Editing a minibinder against a bacterial response regulator receiver domain

Target sequence: MNEINLACVVEDDPVHLFLTKQVITLSGMVKHTVVCPNGKDAYDMLVSRISSSETLPDLILLDLNMPVWDGWQFLDEISALSLDQKITIYIVTSSSDEDDLRRAEKYNLSNNYIIKPITLEKLKEIIYAMN

Starting binder sequence: SPRERRLKQIRYYPEVLYEEAKQAYKELRPGDKEKLRLINSLIDGAIFATKHYVMVAPENEELKKALKELKEKAKAGDLKGAIEVVEKILKIIQ

Modelled complex:
Amino acid sequence: MNEINLACVVEDDPVHLFLTKQVITLSGMVKHTVVCPNGKDAYDMLVSRISSSETLPDLILLDLNMPVWDGWQFLDEISALSLDQKITIYIVTSSSDEDDLRRAEKYNLSNNYIIKPITLEKLKEIIYAMN
Amino acid sequence: SPRERRLKQIRYYPEVLYEEAKQAYKELRPGDKEKLRLINSLIDGAIFATKHYVMVAPENEELKKALKELKEKAKAGDLKGAIEVVEKILKIIQ
Repeated sequence: MNEINLACVVEDDPVHLFLTKQVITLSGMVKHTVVCPNGKDAYDMLVSRISSSETLPDLILLDLNMPVWDGWQFLDEISALSLDQKITIYIVTSSSDEDDLRRAEKYNLSNNYIIKPITLEKLKEIIYAMN
Repeated sequence: SPRERRLKQIRYYPEVLYEEAKQAYKELRPGDKEKLRLINSLIDGAIFATKHYVMVAPENEELKKALKELKEKAKAGDLKGAIEVVEKILKIIQ
């Protein structure tokens, strides 16, 4: 069965958050979802789970343009974490800017870059590829 | 301006949802409950996105009227009619 246990949606836009939650529900492929409104809250959530030996997200859907910490700062900060578990990260953003695409290459995320909104078909593709 | 940037962001979602809903409706066959759920979800998404556009641009009376019509079509289960109203909304906000 192609199913993941925990997805983290890092998104401050209530419209895309609504759409993403609908897609996750329709897929039937995600047991649990945690929502973080910015990169700092997402980082703090990861640190808390590591320190408590709790399960980490299997998948993070990461917006780039957010308040407090943008997606790039989140990526920089998590690079310093010692993770016992593989976390699949996809950038989900409104930006088709060539500079952002090139910047994603530096994090090995050039193939994990989605233009908003995420669709049901795309989410299924992501989860299938995670196996 | 921040307001204009926000309106451009919101405007994009109904367009993508419209195209996906239109294609899904073309492919819909009797008894395809999953496709039906998808189409209804896309219409609900369009309603939600349009509500947010109205919140940022509350002076747009034509849009408010179209949003009411969209909600009525969705409640009635009129999928084709709802998709046509989403197209009308796109023209209003373009």

The target was a bacterial response regulator receiver domain-containing protein, and the binder was a helical minibinder of 94 residues. The site combined a largely nonpolar helical face of the target (P14, V15, H16, F18, L19, Q22 and L26) with nearby loop residues (D13, K116, P117 and T119). The binder's first helix ran past target D13, L19 and the P117 loop, while its second lay along the helical face. Nothing here was measured; every structure and outcome was computed.

Round 1 added F48I to the starting design and was predicted to make binding far weaker. Binder F48, on the second helix, had rested against target V15 and F18. With isoleucine there, no reliable bound arrangement emerged. The smaller, branched side chain probably could not cover this nonpolar patch as the flat ring had.

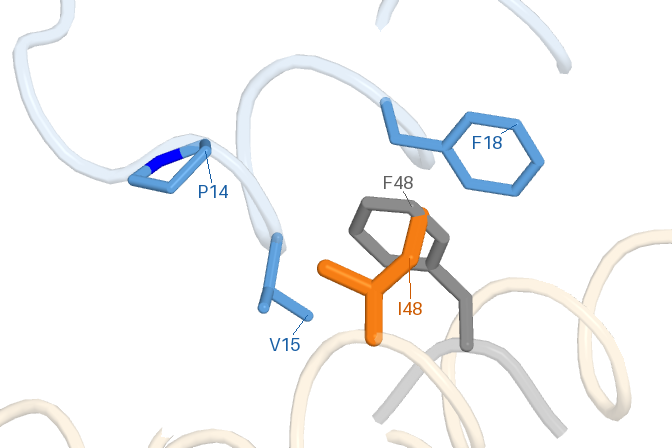
F48I is shown with the old side chain in gray, the new one in orange, and target P14, V15 and F18 in blue. Only one of the repeated predictions is pictured each time, with dashes for its possible hydrogen bonds; only those that persist from model to model count as bonds in the text.

Round 2 tried Y13F, which appeared in the calculation to compromise binding severely. Binder Y13, on the first helix, had hydrogen-bonded to target D13 while nestling among V15, H16, L19 and P117. The variant could not be placed on the target with confidence. Phenylalanine lacks only the hydroxyl, which suggested that the bond to target D13 helped fix the ring in position.

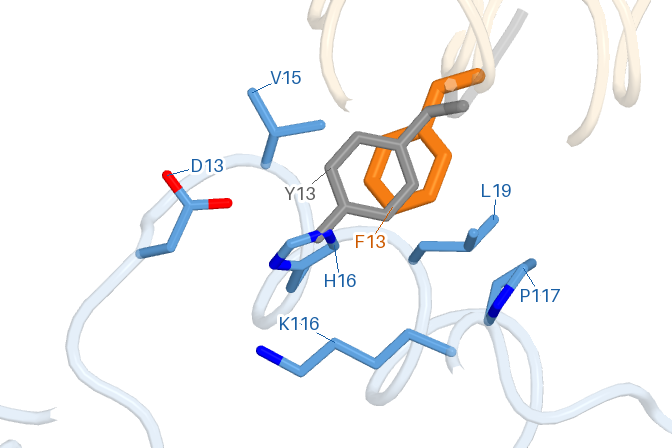
Y13F is shown among target D13, V15, H16, L19, K116 and P117.

Introducing R37E in round 3 was predicted to lower binding sharply. Binder R37, on the second helix, had leaned on target L26, and the glutamate variant gave no dependable complex. The arginine had formed no salt bridge with the target, so its contacts did not readily explain so large a loss. The new negative charge may have been the problem.

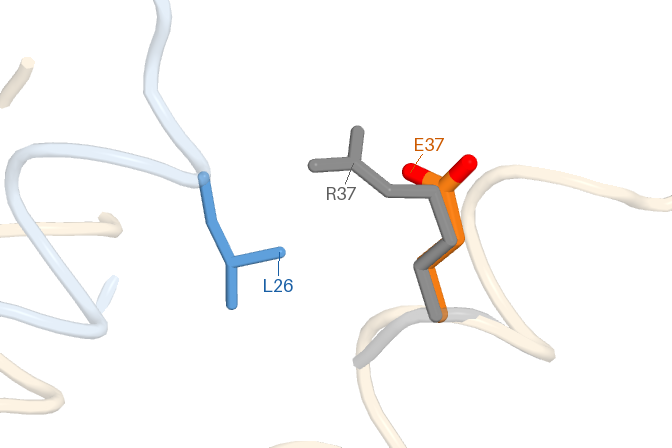
R37E is shown near target L26, with the variant laid onto the earlier design's pose.

In round 4, A49W left the modelled binder far worse at binding the target. Binder A49, on the second helix, had only grazed target V15, and with tryptophan the binding geometry became uncertain. There was probably too little room for such a bulky ring.

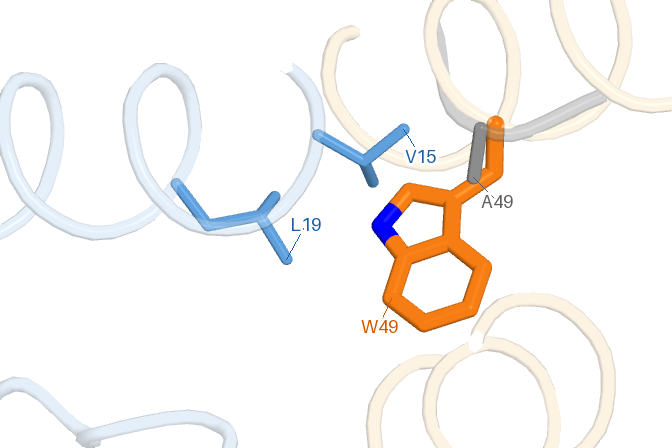
A49W is shown beside target V15 and L19, overlaid on the earlier design's pose.

Adding G45A and H52T in round 5 was expected to make binding much weaker. On the binder's second helix, G45 had lightly brushed target F18, L19 and Q22, while H52 had covered target P14 and V15. No convincing complex formed after the edits. An added methyl might have crowded the helices, or the shorter threonine might have lost the histidine's packing, but the round could not separate these effects.

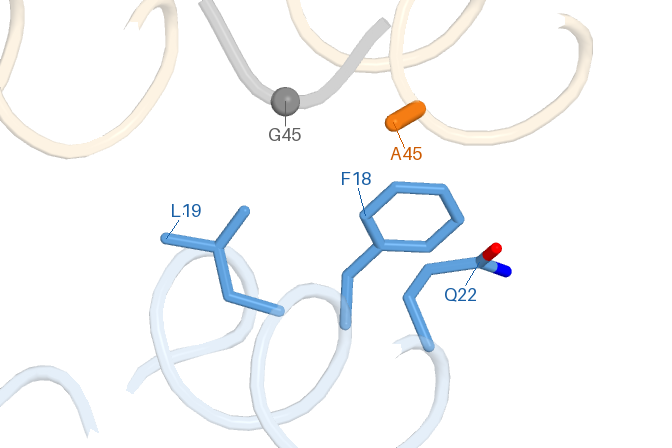
G45A is shown facing target F18, L19 and Q22.

Round 6 made the edit L17K, which appeared to compromise predicted binding badly. Binder L17, on the first helix, had lain against target L19, and the lysine variant had no well-defined position on the target. Bringing a charge up to that nonpolar surface was a plausible cost.

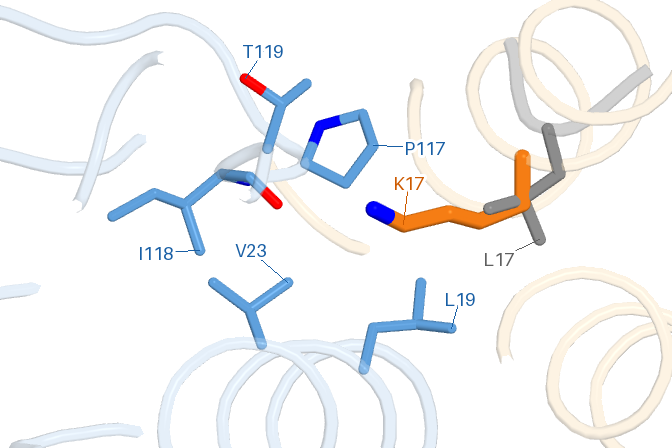
L17K is shown on the earlier design's pose, with target L19, V23, P117, I118 and T119.

Introducing I10L and L63V in round 7 was predicted to raise binding greatly. On the binder's first helix, I10 had made no consistent contact, whereas L10 reached target V15. Position 63, on the third helix, had no steady contact before or after. Binder S41 lost its side-chain hydrogen bond to target Q22 but kept the backbone one. Leucine branches farther from the backbone than isoleucine and may have fitted target V15 better, although neither edit was tested alone. Both were carried forward into the working design.

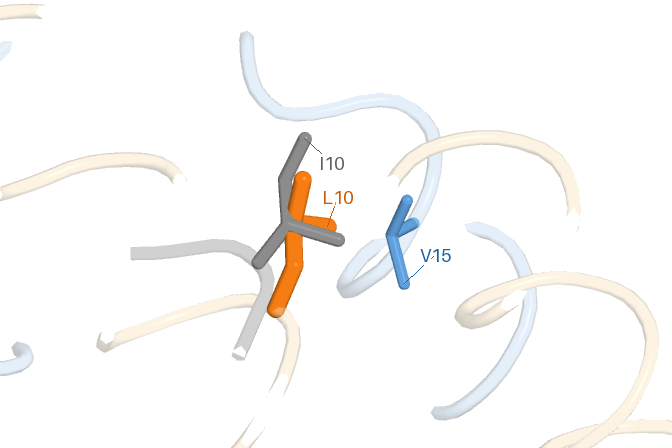
I10L is shown next to target V15.

In round 8, D44E and G45A together left the working design far worse at binding in the model. Both second-helix positions had only skimmed the target. Now binder E44 pressed on target F18, and A45 on target F18 and L19. Binder Y12 gained a hydrogen bond to the backbone of target K116, but binder L10 lost target V15, and binder S41 lost its backbone hydrogen bond to target Q22. The extra bulk may have shifted the binder on the site. G45A had now appeared in two unfavorable pairs, which cast suspicion on it without isolating it.

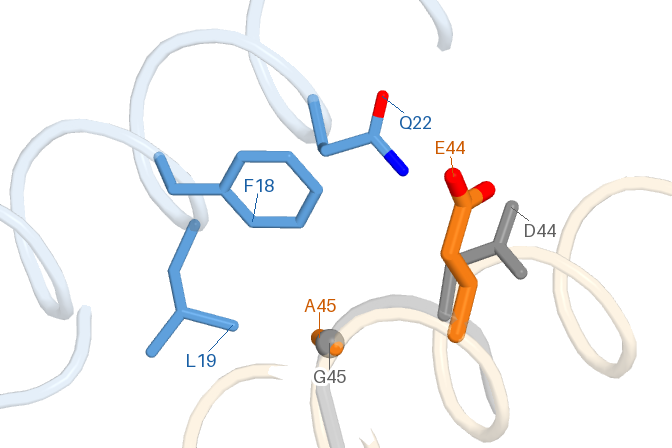
G45A and D44E are shown with target F18, L19 and Q22.

Adding Y12R in round 9 was predicted to make binding tighter. Binder Y12, on the first helix, had hydrogen-bonded to the backbone of target K116 in the starting design, but in the working design it only brushed target K116 and P117. R12 made that backbone bond again. A long, flexible side chain rich in hydrogen-bond donors probably reached the loop more easily. Y12R joined I10L and L63V in the working design.

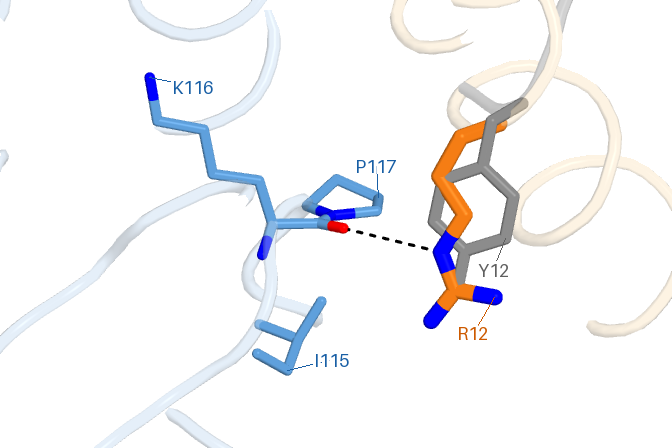
Y12R is shown beside target I115, K116 and P117.

Round 10 tested L28Y, which appeared neutral for computed binding. This binder loop position made no lasting target contact as either residue. Binder S41 picked up a contact with target L26, to no evident benefit, and the edit was not kept.

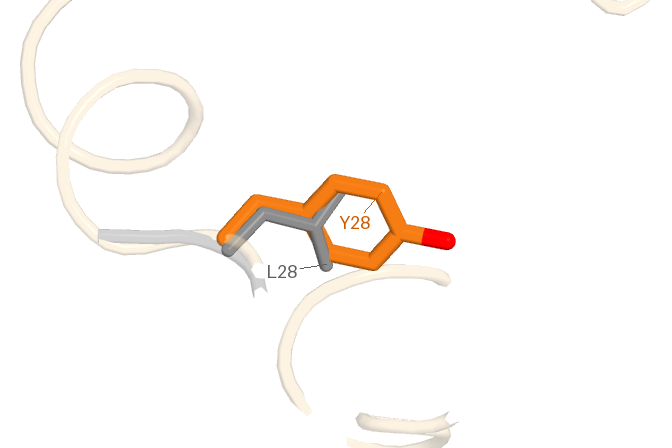
L28Y is shown with no target residue close enough to draw.

Introducing L79Q in round 11 was predicted to leave binding about as it was. Neither leucine nor glutamine engaged the target from this position on the binder's fourth helix, which was consistent with the lack of effect. The working design kept L79.

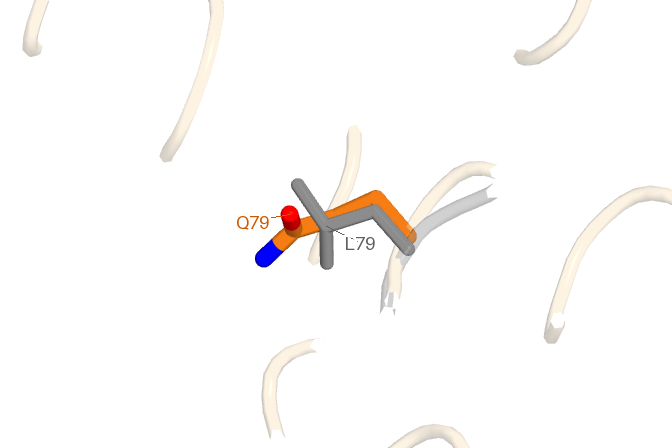
L79Q is shown with no target residue within drawing range.

In round 12, L17Q and R37A left the modelled binder no better or worse at binding. Binder L17 had packed against target L19, and binder R37 against target L26; both replacements made only glancing contact. Close packing at these positions therefore seemed dispensable. This pointed to the introduced charges as the trouble with L17K and R37E, although those had been tested on the starting design. Neither edit was retained.

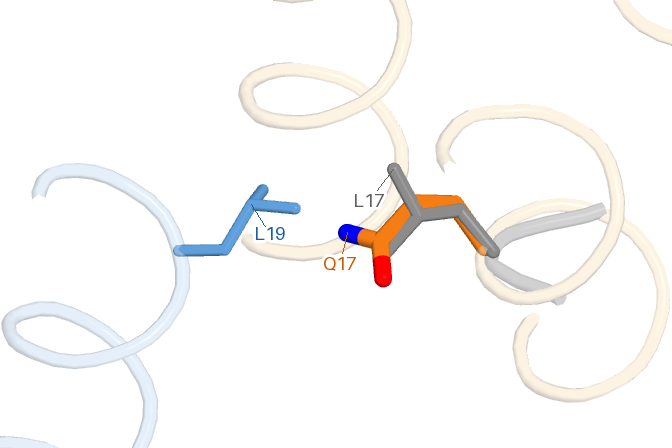
L17Q is shown next to target L19.

Adding E15L and E20Q in round 13 was expected to make binding far weaker. On the binder's first helix, position 15 had no steady target contact either way, and Q20 sat against target T119 as E20 had. Elsewhere, binder H52 lost touch with target P14. These small changes did not explain the size of the loss. Each edit removed a negative charge, but neither could be singled out.

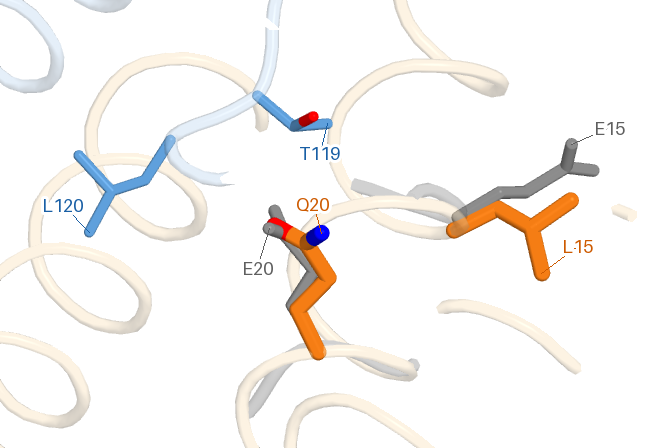
E20Q and E15L are shown with target T119 and L120.

Round 14 tried R37A alone, and it appeared neutral in the prediction. Shortening the binder's arginine to alanine left only a faint contact with target L26. As in round 12, that packing seemed to contribute little. The working design stayed unchanged.

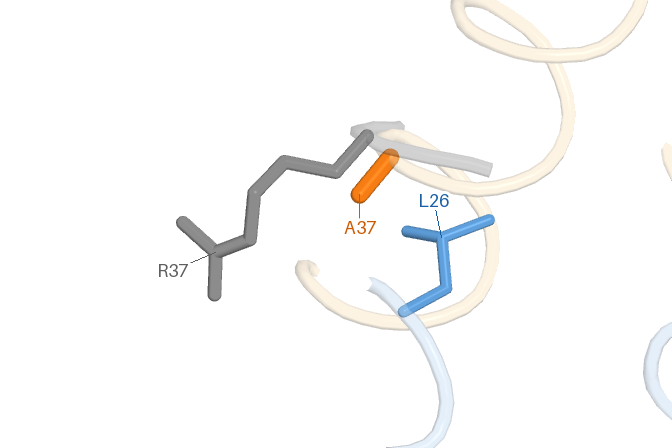
R37A is shown beside target L26.

Introducing F48D in round 15 was predicted to lower binding drastically. The binder's ring over target V15 and F18 gave way to a short, charged side chain, and no trustworthy complex resulted. Since nonpolar isoleucine had also fared poorly here, the patch seemed to need the ring's size and shape as well as its hydrophobicity.

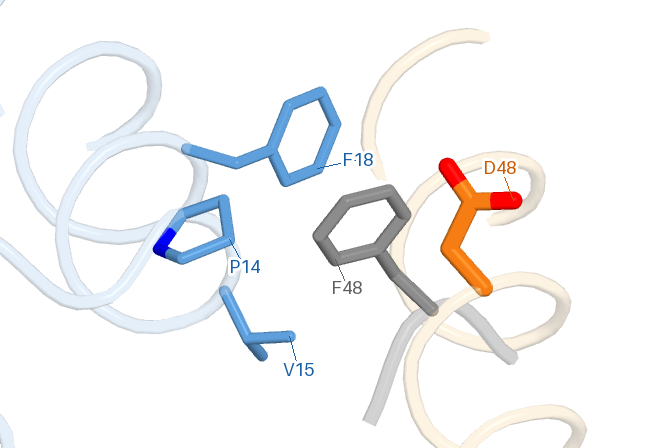
F48D is shown with target P14, V15 and F18.

In round 16, L10Y and H52M left the binder far worse at binding in the model. Binder Y10 still met target V15. Binder M52 kept target V15 but gave up P14, which binder F48 now touched. Tyrosine may have been too large, or methionine a poor substitute for a ring against proline; the pairing left this open. Both edits were dropped.

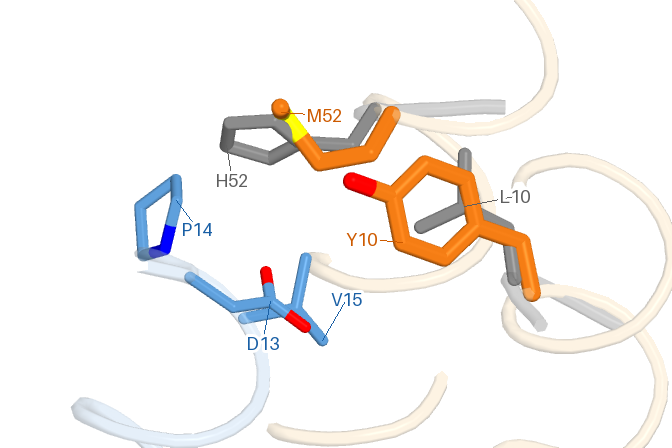
H52M and L10Y are shown near target D13, P14 and V15.

The best design overall carried I10L, Y12R and L63V. It was predicted to bind far better than the start, with a confidently modelled interface.

Final binder sequence: SPRERRLKQLRRYPEVLYEEAKQAYKELRPGDKEKLRLINSLIDGAIFATKHYVMVAPENEEVKKALKELKEKAKAGDLKGAIEVVEKILKIIQ

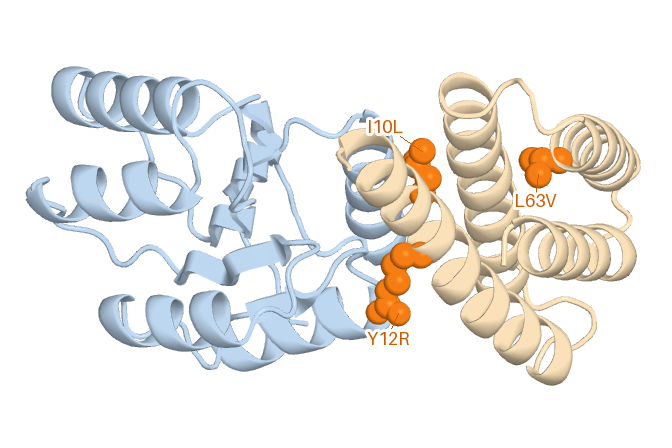
The whole final complex is shown with the target in pale blue, the binder in pale orange, and side chains that differ from the start as orange spheres.

The predictions favored a binder that covered the target's nonpolar patch around V15, F18 and L19 and made polar bonds to the loops beside it. The clearest needs on the binder were phenylalanine at 48, tyrosine at 13 with its hydroxyl on target D13, and arginine at 12 reaching the backbone of target K116. Leucine at 10, histidine at 52 and glycine at 45 were also favored, though only on the evidence of paired edits. Binder R6 kept a salt bridge to target D13, and binder V16 stayed against target P117, but neither was tested.

Binder position 17 tolerated glutamine, 37 tolerated alanine, and the edits at 28 and 79 made little difference. The predictions argued against lysine at 17, glutamate at 37, tryptophan at 49, enlarging 44 and 45 together, and replacing both E15 and E20 with the uncharged residues tried.